Designing a minibinder against a phage tail protein

The target is a phage tail protein from Planctomycetia, possibly a single domain of it. The site of interest lies across several of its beta strands and the loops beside them.

Target sequence: MPINDFSVGKDVSLTVVTSYGTMKFAGLTDFSADPMTTDLKSKALDGTPRFGFIPDGYKGSFKLDRMDPTVDNYWAQVEADYYAGKNQKAGTISEIITEADGSITEWRYTGVILRLEKSGDWGGDKKVEQSITFEAAKKIKVA

Starting binder, 68 residues: SDENGALYLVKKDGKYYLILYDKKKRKILDEEEIDEEEAKAYKELFEERPNKNQGFYEEGEYEKIINQ

The predicted pose of the binder on its target:
């Protein structure tokens, strides 16, 4: 019987697939992804305003304690390709959630463009935190 | 609950395509040609977690899936 009915961060893992291969993050500490919308405003012929929105993808971020050069190598490849005149290709994020009852929920974000936000600060005996932001075109449930 | 989205890797005429498919609407939502290295990564992803909403298919197999 689960002791905790709430989801917590340790119940989430990520697999990221890009044109450079697969990334997994043993040190993942944070993940968020929120829908974006574009507001619509118009007036009817009688002058009455009408409001709505359209879905406009997702924005998010994730953070990790650096345990290997995975993120650094990825970003180096992005920069090398940019200066070689190549466009960054979209990738995929697989978000895997272990639910309280032991079942698995898997969300997949497609059309993902990643940016390295913080490559990390090195100091003394402190952990080095890295952060990545992303935008995604769509989110689907696969499990 | 029903799973409506599927991610298919399809090999067609020697090329690989990553297809996002809506099973409920029976509609391709997105299709992207990808190179062989990226295709290998998706094959590995799909093999790690087998399920009915993802897979690698040759064109004929894919057509049977979406036309059933």
């Amino acid at each position: 019987m689960p002791i905790n009915d709430f989801s917590v961060g340790k119940d989430v893992s990520l697999t990221v697939v890009t044109s450079y291969g697969t990334m997994k993050f043993a040190g993942l500490t944070d993940f968020s992804a929120d829908p974006m919308t574009t507001d619509l405003k118009s007036k009817a012929l009688d002058g009455t305003p009408r409001f709505g929105f359209i879905p406009d993808g997702y924005k998010g971020s994730f953070k990790l304690d650096r345990m290997d050069p995975t993120v650094d190598n990825y970003w180096a490849q992005v920069e090398a390709d940019y200066y070689a005149g190549k466009n960054q290709k979209a990738g995929t994020i697989s978000e895997i959630i272990t639910e309280a009852d032991g079942s698995i929920t898997e969300w997949r974000y497609t059309g993902v463009i990643l940016r390295l936000e913080k490559s990390g600060d090195w100091g003394g005996d402190k952990k080095v935190e890295q952060s990545i932001t992303f935008e995604a075109a769509k989110k689907i449930k696969v499990a | 609950s029903d799973e409506n989205g599927a991610l298919y890797l399809v090999k067609k005429d020697g090329k690989y395509y990553l297809i996002l498919y809506d099973k409920k609407k029976r509609k391709i939502l997105d299709e992207e040609e990808i190179d062989e290295e990226e295709a290998k990564a998706y094959k590995e992803l799909f093999e790690e977690r087998p399920n009915k909403n993802q897979g690698f298919y040759e064109e004929g197999e894919y057509e049977k899936i979406i036309n059933q």

All structures here are predicted, and every binding outcome is computed from them rather than measured. Each trial changes the current lead, the best binder so far.

1. The starting binder has no reliably modelled position on the target, so its contacts are unknown. Would you call E3F/Q54R, two loop changes, beneficial, detrimental or neutral? Detrimental, by prediction. With an aromatic ring and a positive charge added, the binder still cannot be placed, so contacts offer no explanation.

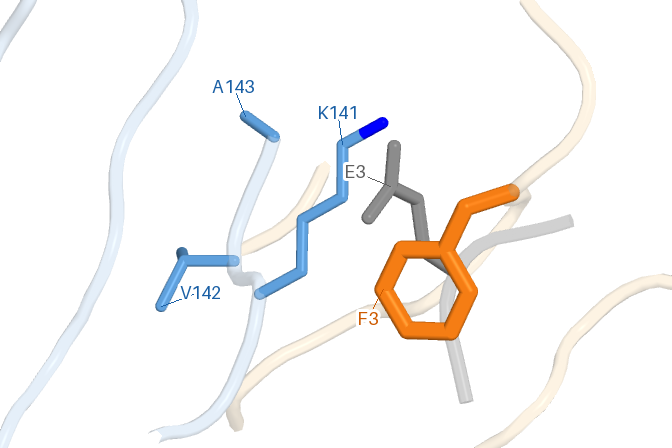
E3F with target K141, V142 and A143, the old side chain in gray, the new in orange and the target's residues in blue. Dashes in these pictures mark polar contacts in a single prediction; the discussion ignores those that don't recur across predictions.

2. E33L/D35E/R49Q alters one strand position and two loop positions, again with no known partners. Is it likely to harm binding? Yes, it is predicted to be harmful. The placement remains uncertain, and we cannot tell which change matters.

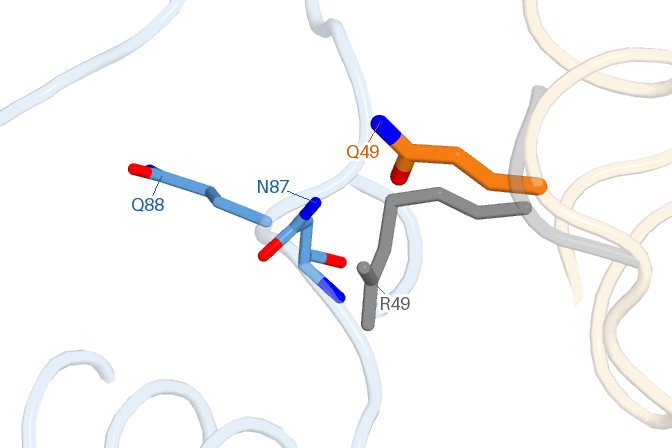
R49Q with target N87 and Q88, the old binder overlaid on the new pose.

3. Binder L7 sits in the first strand, its contacts unknown. What's the verdict on L7P? Unfavourable, with weaker predicted binding. Proline lacks the backbone NH that strands use for pairing, but without a dependable model of the complex that explanation is a guess.

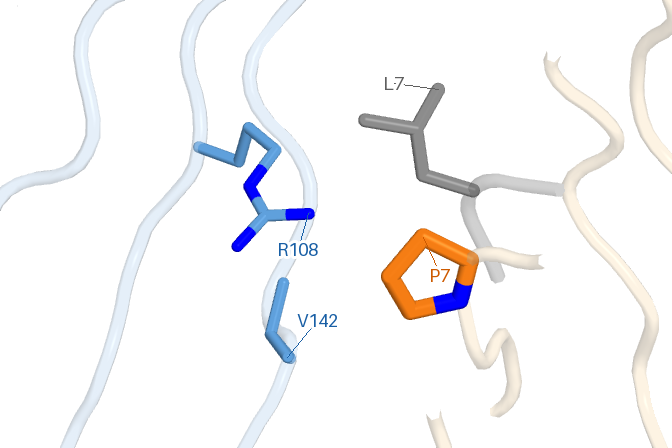
L7P with target R108 and V142.

4. E37V/F46L removes a charge and an aromatic ring from the binder's first helix, where neither has an established partner. What's the likely effect? A predicted gain in binding, and this becomes the current lead. The binder now takes a definite position, with V37 grazing target S19 and Y20, and L46 grazing target R108. Such light contacts hardly explain the gain; perhaps the pair helps the whole helix settle.

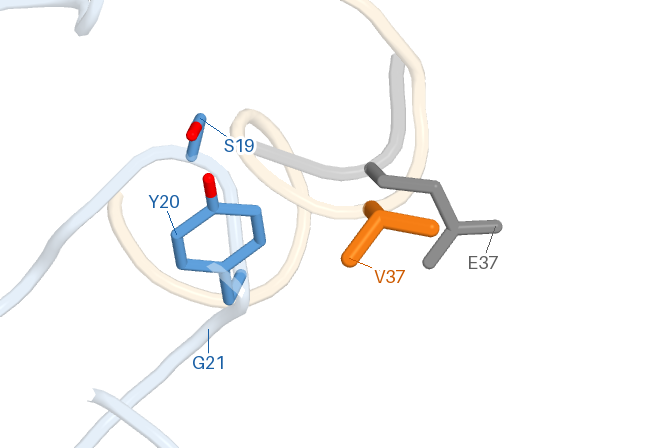
E37V with target S19, Y20 and G21.

5. In the current lead, strand residue L7 rests against target R108. Does L7P improve binding? No, it makes predicted binding far worse. The binder loses its defined position, possibly because this sequence depends on the leucine's contact or on a regular first strand.

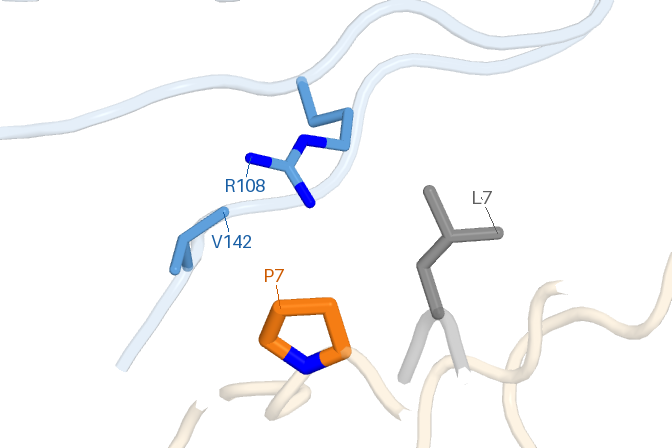
L7P with target R108 and V142.

6. On the binder's first helix, E38 lies against target T18 and S19 and forms a salt bridge with K89, while L45 covers target T15 and V17. Is E38N/L45K beneficial, detrimental or neutral? Strongly detrimental in the prediction. No clear docking remains. Losing the salt bridge or forcing a charge against valine could each be responsible.

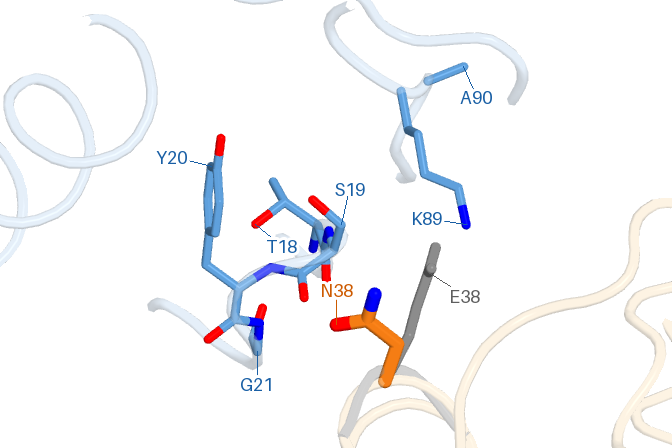
E38N overlaid on the earlier design's pose, with target T18, S19 and K89.

7. E38P/A41V replaces that same bridging glutamate and, a helical turn away, an alanine nestled against target V17 and G21. Is it likely to be harmful? Yes, it is expected to be very harmful. The complex becomes uncertain. Proline may disturb the helix, and branched valine may not fit where a methyl group does.

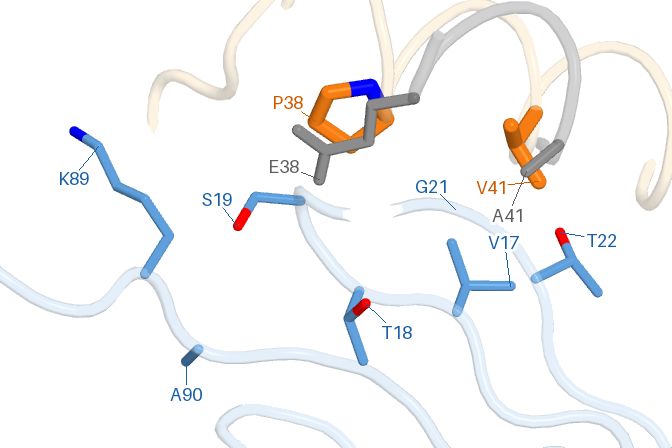
E38P/A41V with target V17, T18, S19, G21 and K89.

8. Binder L20, in the second strand, leans on target K138 and I140. In the helix, A41 meets target V17 and G21, and E44 brushes target T22. What's the verdict on L20F/A41V/E44L? Unfavourable, with much weaker predicted binding. The binder has no settled placement. All three new side chains are hydrophobic, but extra bulk at positions 20 and 41 may hold the surfaces apart.

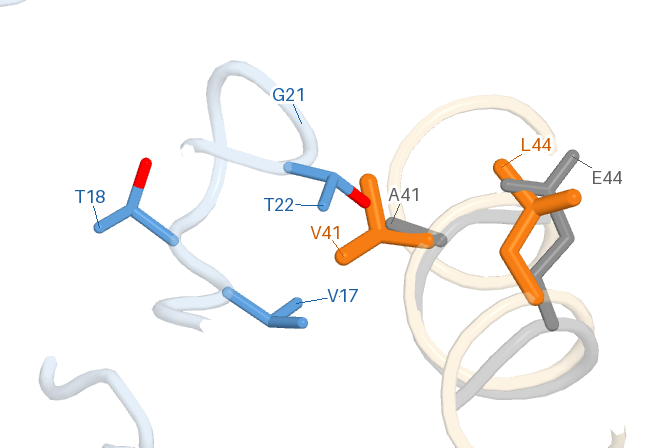
A41V/E44L overlaid on the earlier design's pose, with target V17, G21 and T22.

9. Binder E38 contacts target T18, S19 and K89, while target R108 receives a light touch from helix residue L46 and a hydrogen bond from loop residue Q54. What's the likely effect of E38I/L46A/Q54R? A large predicted loss. No trustworthy arrangement emerges. Isoleucine cannot keep the salt bridge, and the new arginine may repel R108, though the effects cannot be separated.

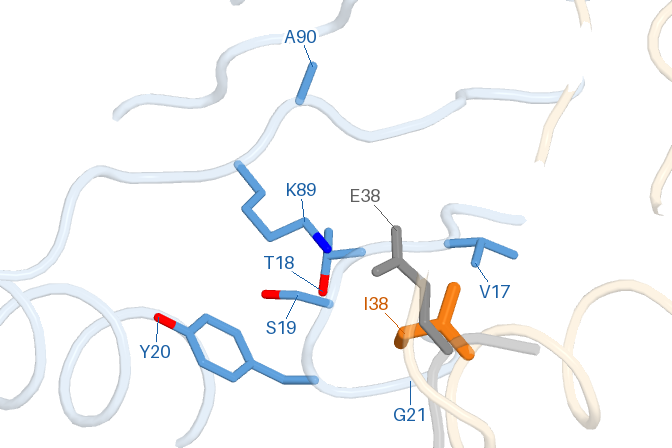
E38I overlaid on the earlier design's pose, with target T18, S19 and K89.

10. Consider binder A41 alone, tucked against target V17 and G21. Does A41N improve binding? No, it makes modelled binding worse. The binder can no longer be placed reliably. Glycine lets a helix approach closely, so asparagine is probably too large or too polar for the space.

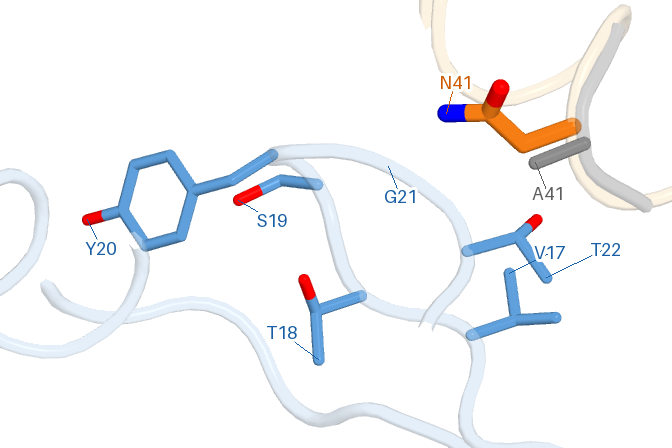
A41N with target V17, G21 and T22.

11. In the binder's loops, E3 skims target K141 and N51 rests on target V142; in its helix, A41 faces target V17 and G21. Which word fits E3R/A41L/N51D: beneficial, detrimental or neutral? Detrimental, by a wide computed margin. The docking is unresolved. Leucine is nonpolar, which hints that size matters at position 41, but the altered loop charges could also contribute.

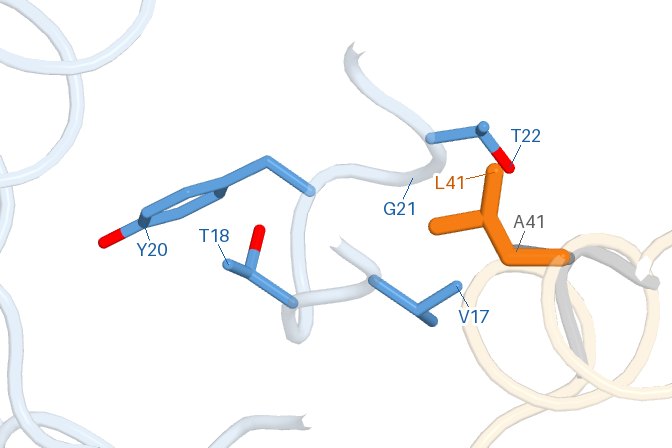
A41L overlaid on the earlier design's pose, with target V17, G21 and T22.

12. Binder L20 lies on target K138 and I140, and binder V37 just reaches target S19 and Y20. Is L20Y/V37Q likely to hurt? Yes, binding is predicted to weaken. The tyrosine keeps both partners, and the glutamine lightly touches target S19, Y20 and G21. Elsewhere, binder E32 loses its salt bridge to target K89, suggesting a shift in fit, though the contacts give no clear cause.

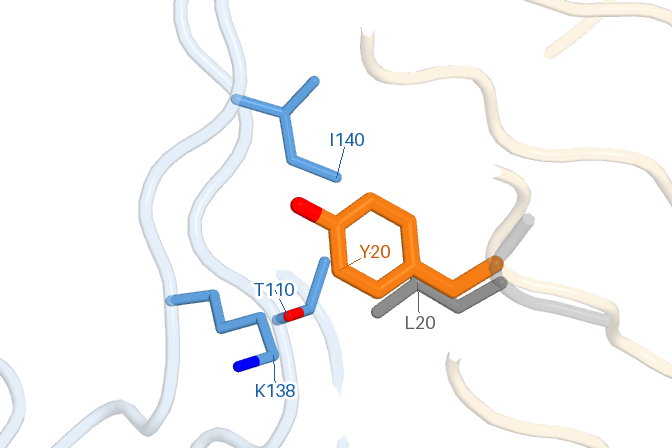
L20Y with target T110, K138 and I140.

13. Along the binder's first helix, E44 grazes target T22 and L45 presses on target T15 and V17. What's the verdict on E44D/L45F? Unfavourable, with far weaker computed binding. The binder's position becomes unclear. A rigid ring may not fit the leucine's space, and aspartate tends to support a helix less well than glutamate.

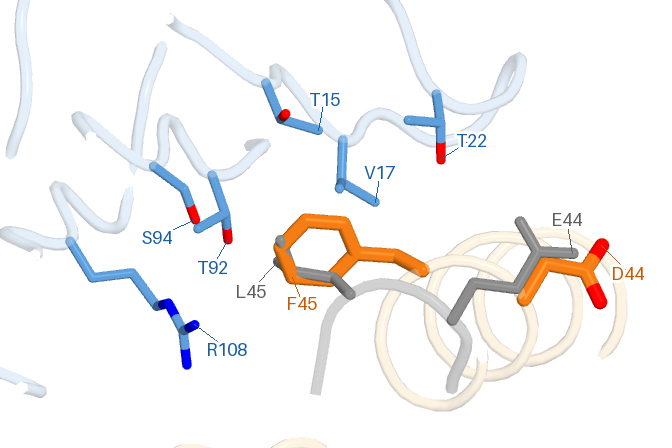
E44D/L45F with target T15, V17, T22, S94 and R108.

14. Binder strand residue E33 only brushes target K89, E38 bridges to that lysine, and L45 sits over target T15 and V17. What effect would you expect from E33Q/E38L/L45A? A large loss in predicted binding. No convincing complex is found. Two negative charges near the lysine vanish, and alanine probably leaves a gap in the hydrophobic contact.

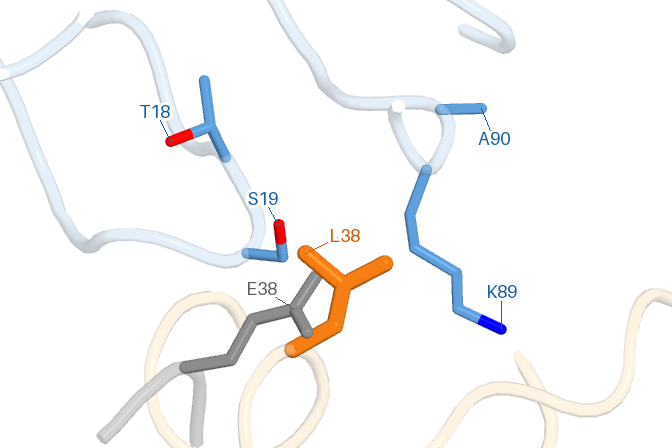
E38L with target T18, S19, K89 and A90.

15. Binder loop residues E3 and Q54 respectively skim target K141 and hydrogen-bond to target R108, while strand residue E32 forms a salt bridge with target K89. Does E3T/E32Q/Q54L improve binding? No, predicted binding is much worse. The placement is lost, plausibly because the salt bridge and the hydrogen bond go together.

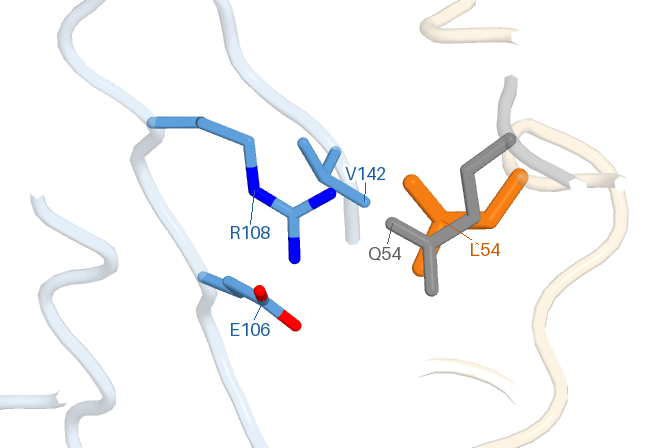
Q54L with target E106, R108 and V142.

16. Binder G5, in the first strand, scarcely reaches target I140, and loop residues D35 and K52 have no lasting target contact. Is G5I/D35G/K52D beneficial, detrimental or neutral? Beneficial, by prediction, and all three changes enter the current lead. I5 now packs against I140, while the loop positions still lack steady partners. The hydrophobic pairing is an appealing explanation, but no variant tests it alone.

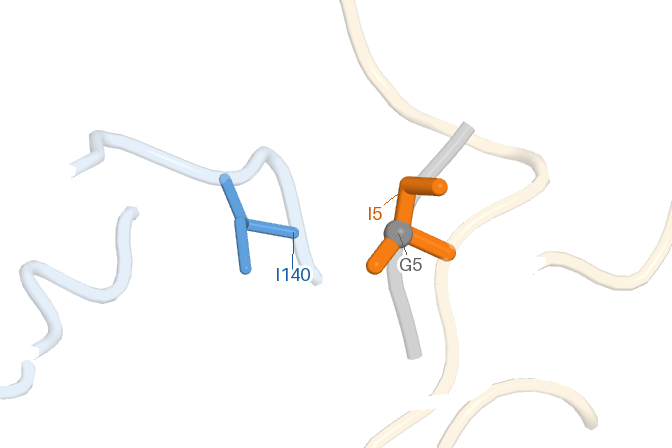
G5I with target I140.

17. Binder L7, in the first strand, lies against target R108. Is L7P likely to be harmful? No, it is predicted to be strongly beneficial, and it joins the current lead. P7 rests on target V142, and binder L20, A41 and L45 gain contacts with target T110, T22 and S94 respectively. Binder E32 loses its salt bridge to target K89, and binder Y42 its hydrogen bond to target T92. Only G5I/D35G/K52D separates this from trial 5; perhaps I5 anchors the strand so that proline can reseat the binder.

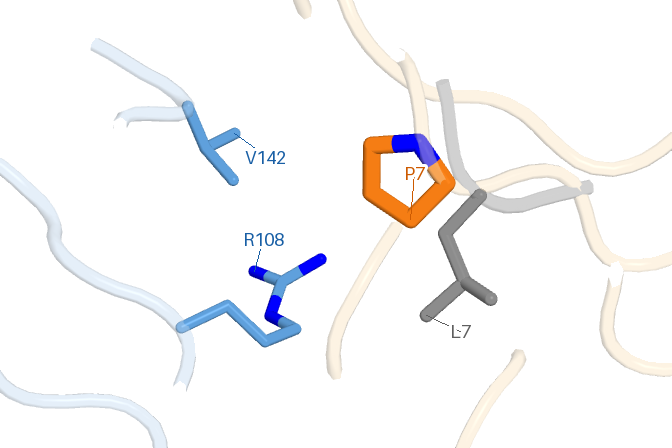
L7P with target R108 and V142.

18. Binder loop residues E3 and N51 both graze target V142 and A143, with E3 also reaching K141; binder E63, in the second helix, has no steady partner. What's the verdict on E3D/N51S/E63L? Unfavourable, with weaker predicted binding. D3 brushes only K141, S51 hydrogen-bonds to the V142 backbone, and binder Y42 gains a hydrogen bond to target R108. However, binder L45 leaves target V17, and that lost packing may outweigh the new bonds.

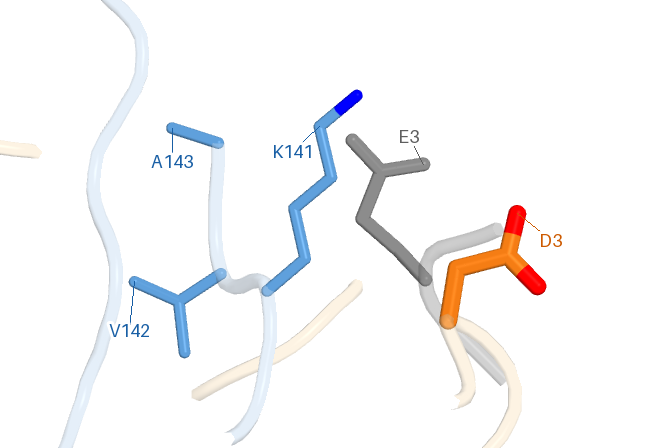
E3D with target K141, V142 and A143.

19. Binder helix residue L45 now sits among target T15, V17, S94 and R108. Does L45Q improve binding? No, it makes predicted binding worse. Glutamine touches all four only lightly. Binder P7 shifts from target V142 to I140, and binder L20 lets go of target K138 and I140. New hydrogen bonds, from the binder's E33 backbone to target K89 and from its Y42 to target T92, apparently cannot replace the nonpolar fit.

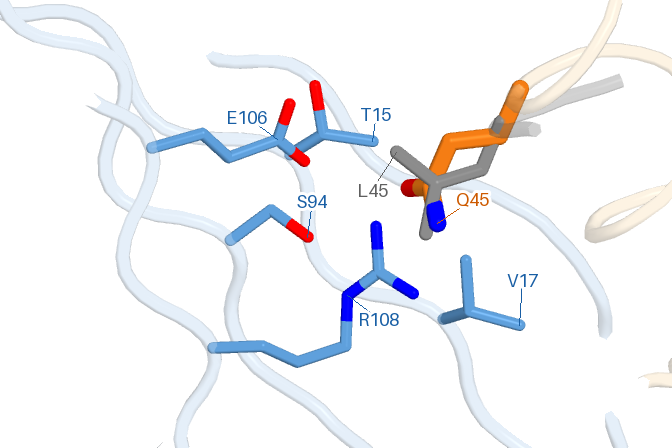
L45Q with target T15, V17, S94 and R108.

The best design overall comes from trial 17. It carries G5I/L7P/D35G/E37V/F46L/K52D, has a confidently modelled interface, and is predicted to bind far better than the start.

Final sequence: SDENIAPYLVKKDGKYYLILYDKKKRKILDEEEIGEVEAKAYKELLEERPNDNQGFYEEGEYEKIINQ

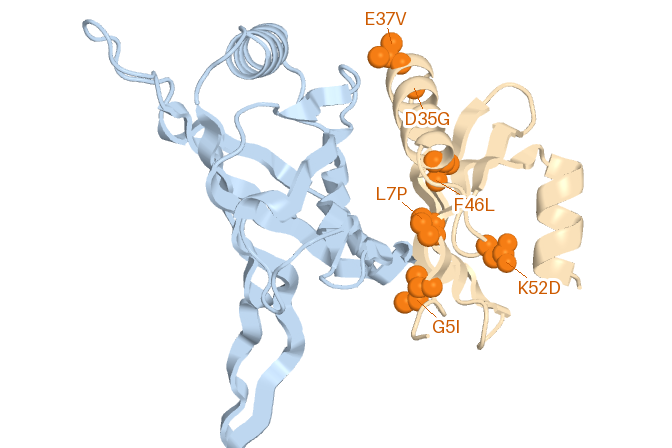
The final complex, with the target pale blue, the binder pale orange and the side chains that differ from the start as orange spheres.

So what does this target want? The predictions favour a closely fitted helix, with a small alanine at binder position 41 against target V17, G21 and T22, and leucine at 45 among target T15, V17, S94 and R108. Every variant replacing either fares worse, including a single polar change at each. On the same helix, V37 meets target Y20, Y42 meets target V17 and T92, and E38 meets target T18 and S19. Keeping that glutamate is favoured, though it is never changed alone.

The predictions also favour nonpolar side chains on the binder's strands: I5 on target I140, L20 on target T110, K138 and I140, and P7 on target V142, the proline helping only once G5I/D35G/K52D is present. Polar partners complete the modelled interface, although none is tested singly. Binder E48 forms a salt bridge with target K24, binder R49 bridges to target E106 while lying on I96, and binder N53 and Q54 hydrogen-bond to the target's K141 backbone and R108 respectively.

On these predictions, avoid enlarging position 41, making position 45 polar or reshaping it, and trading snug hydrophobic packing for extra hydrogen bonds.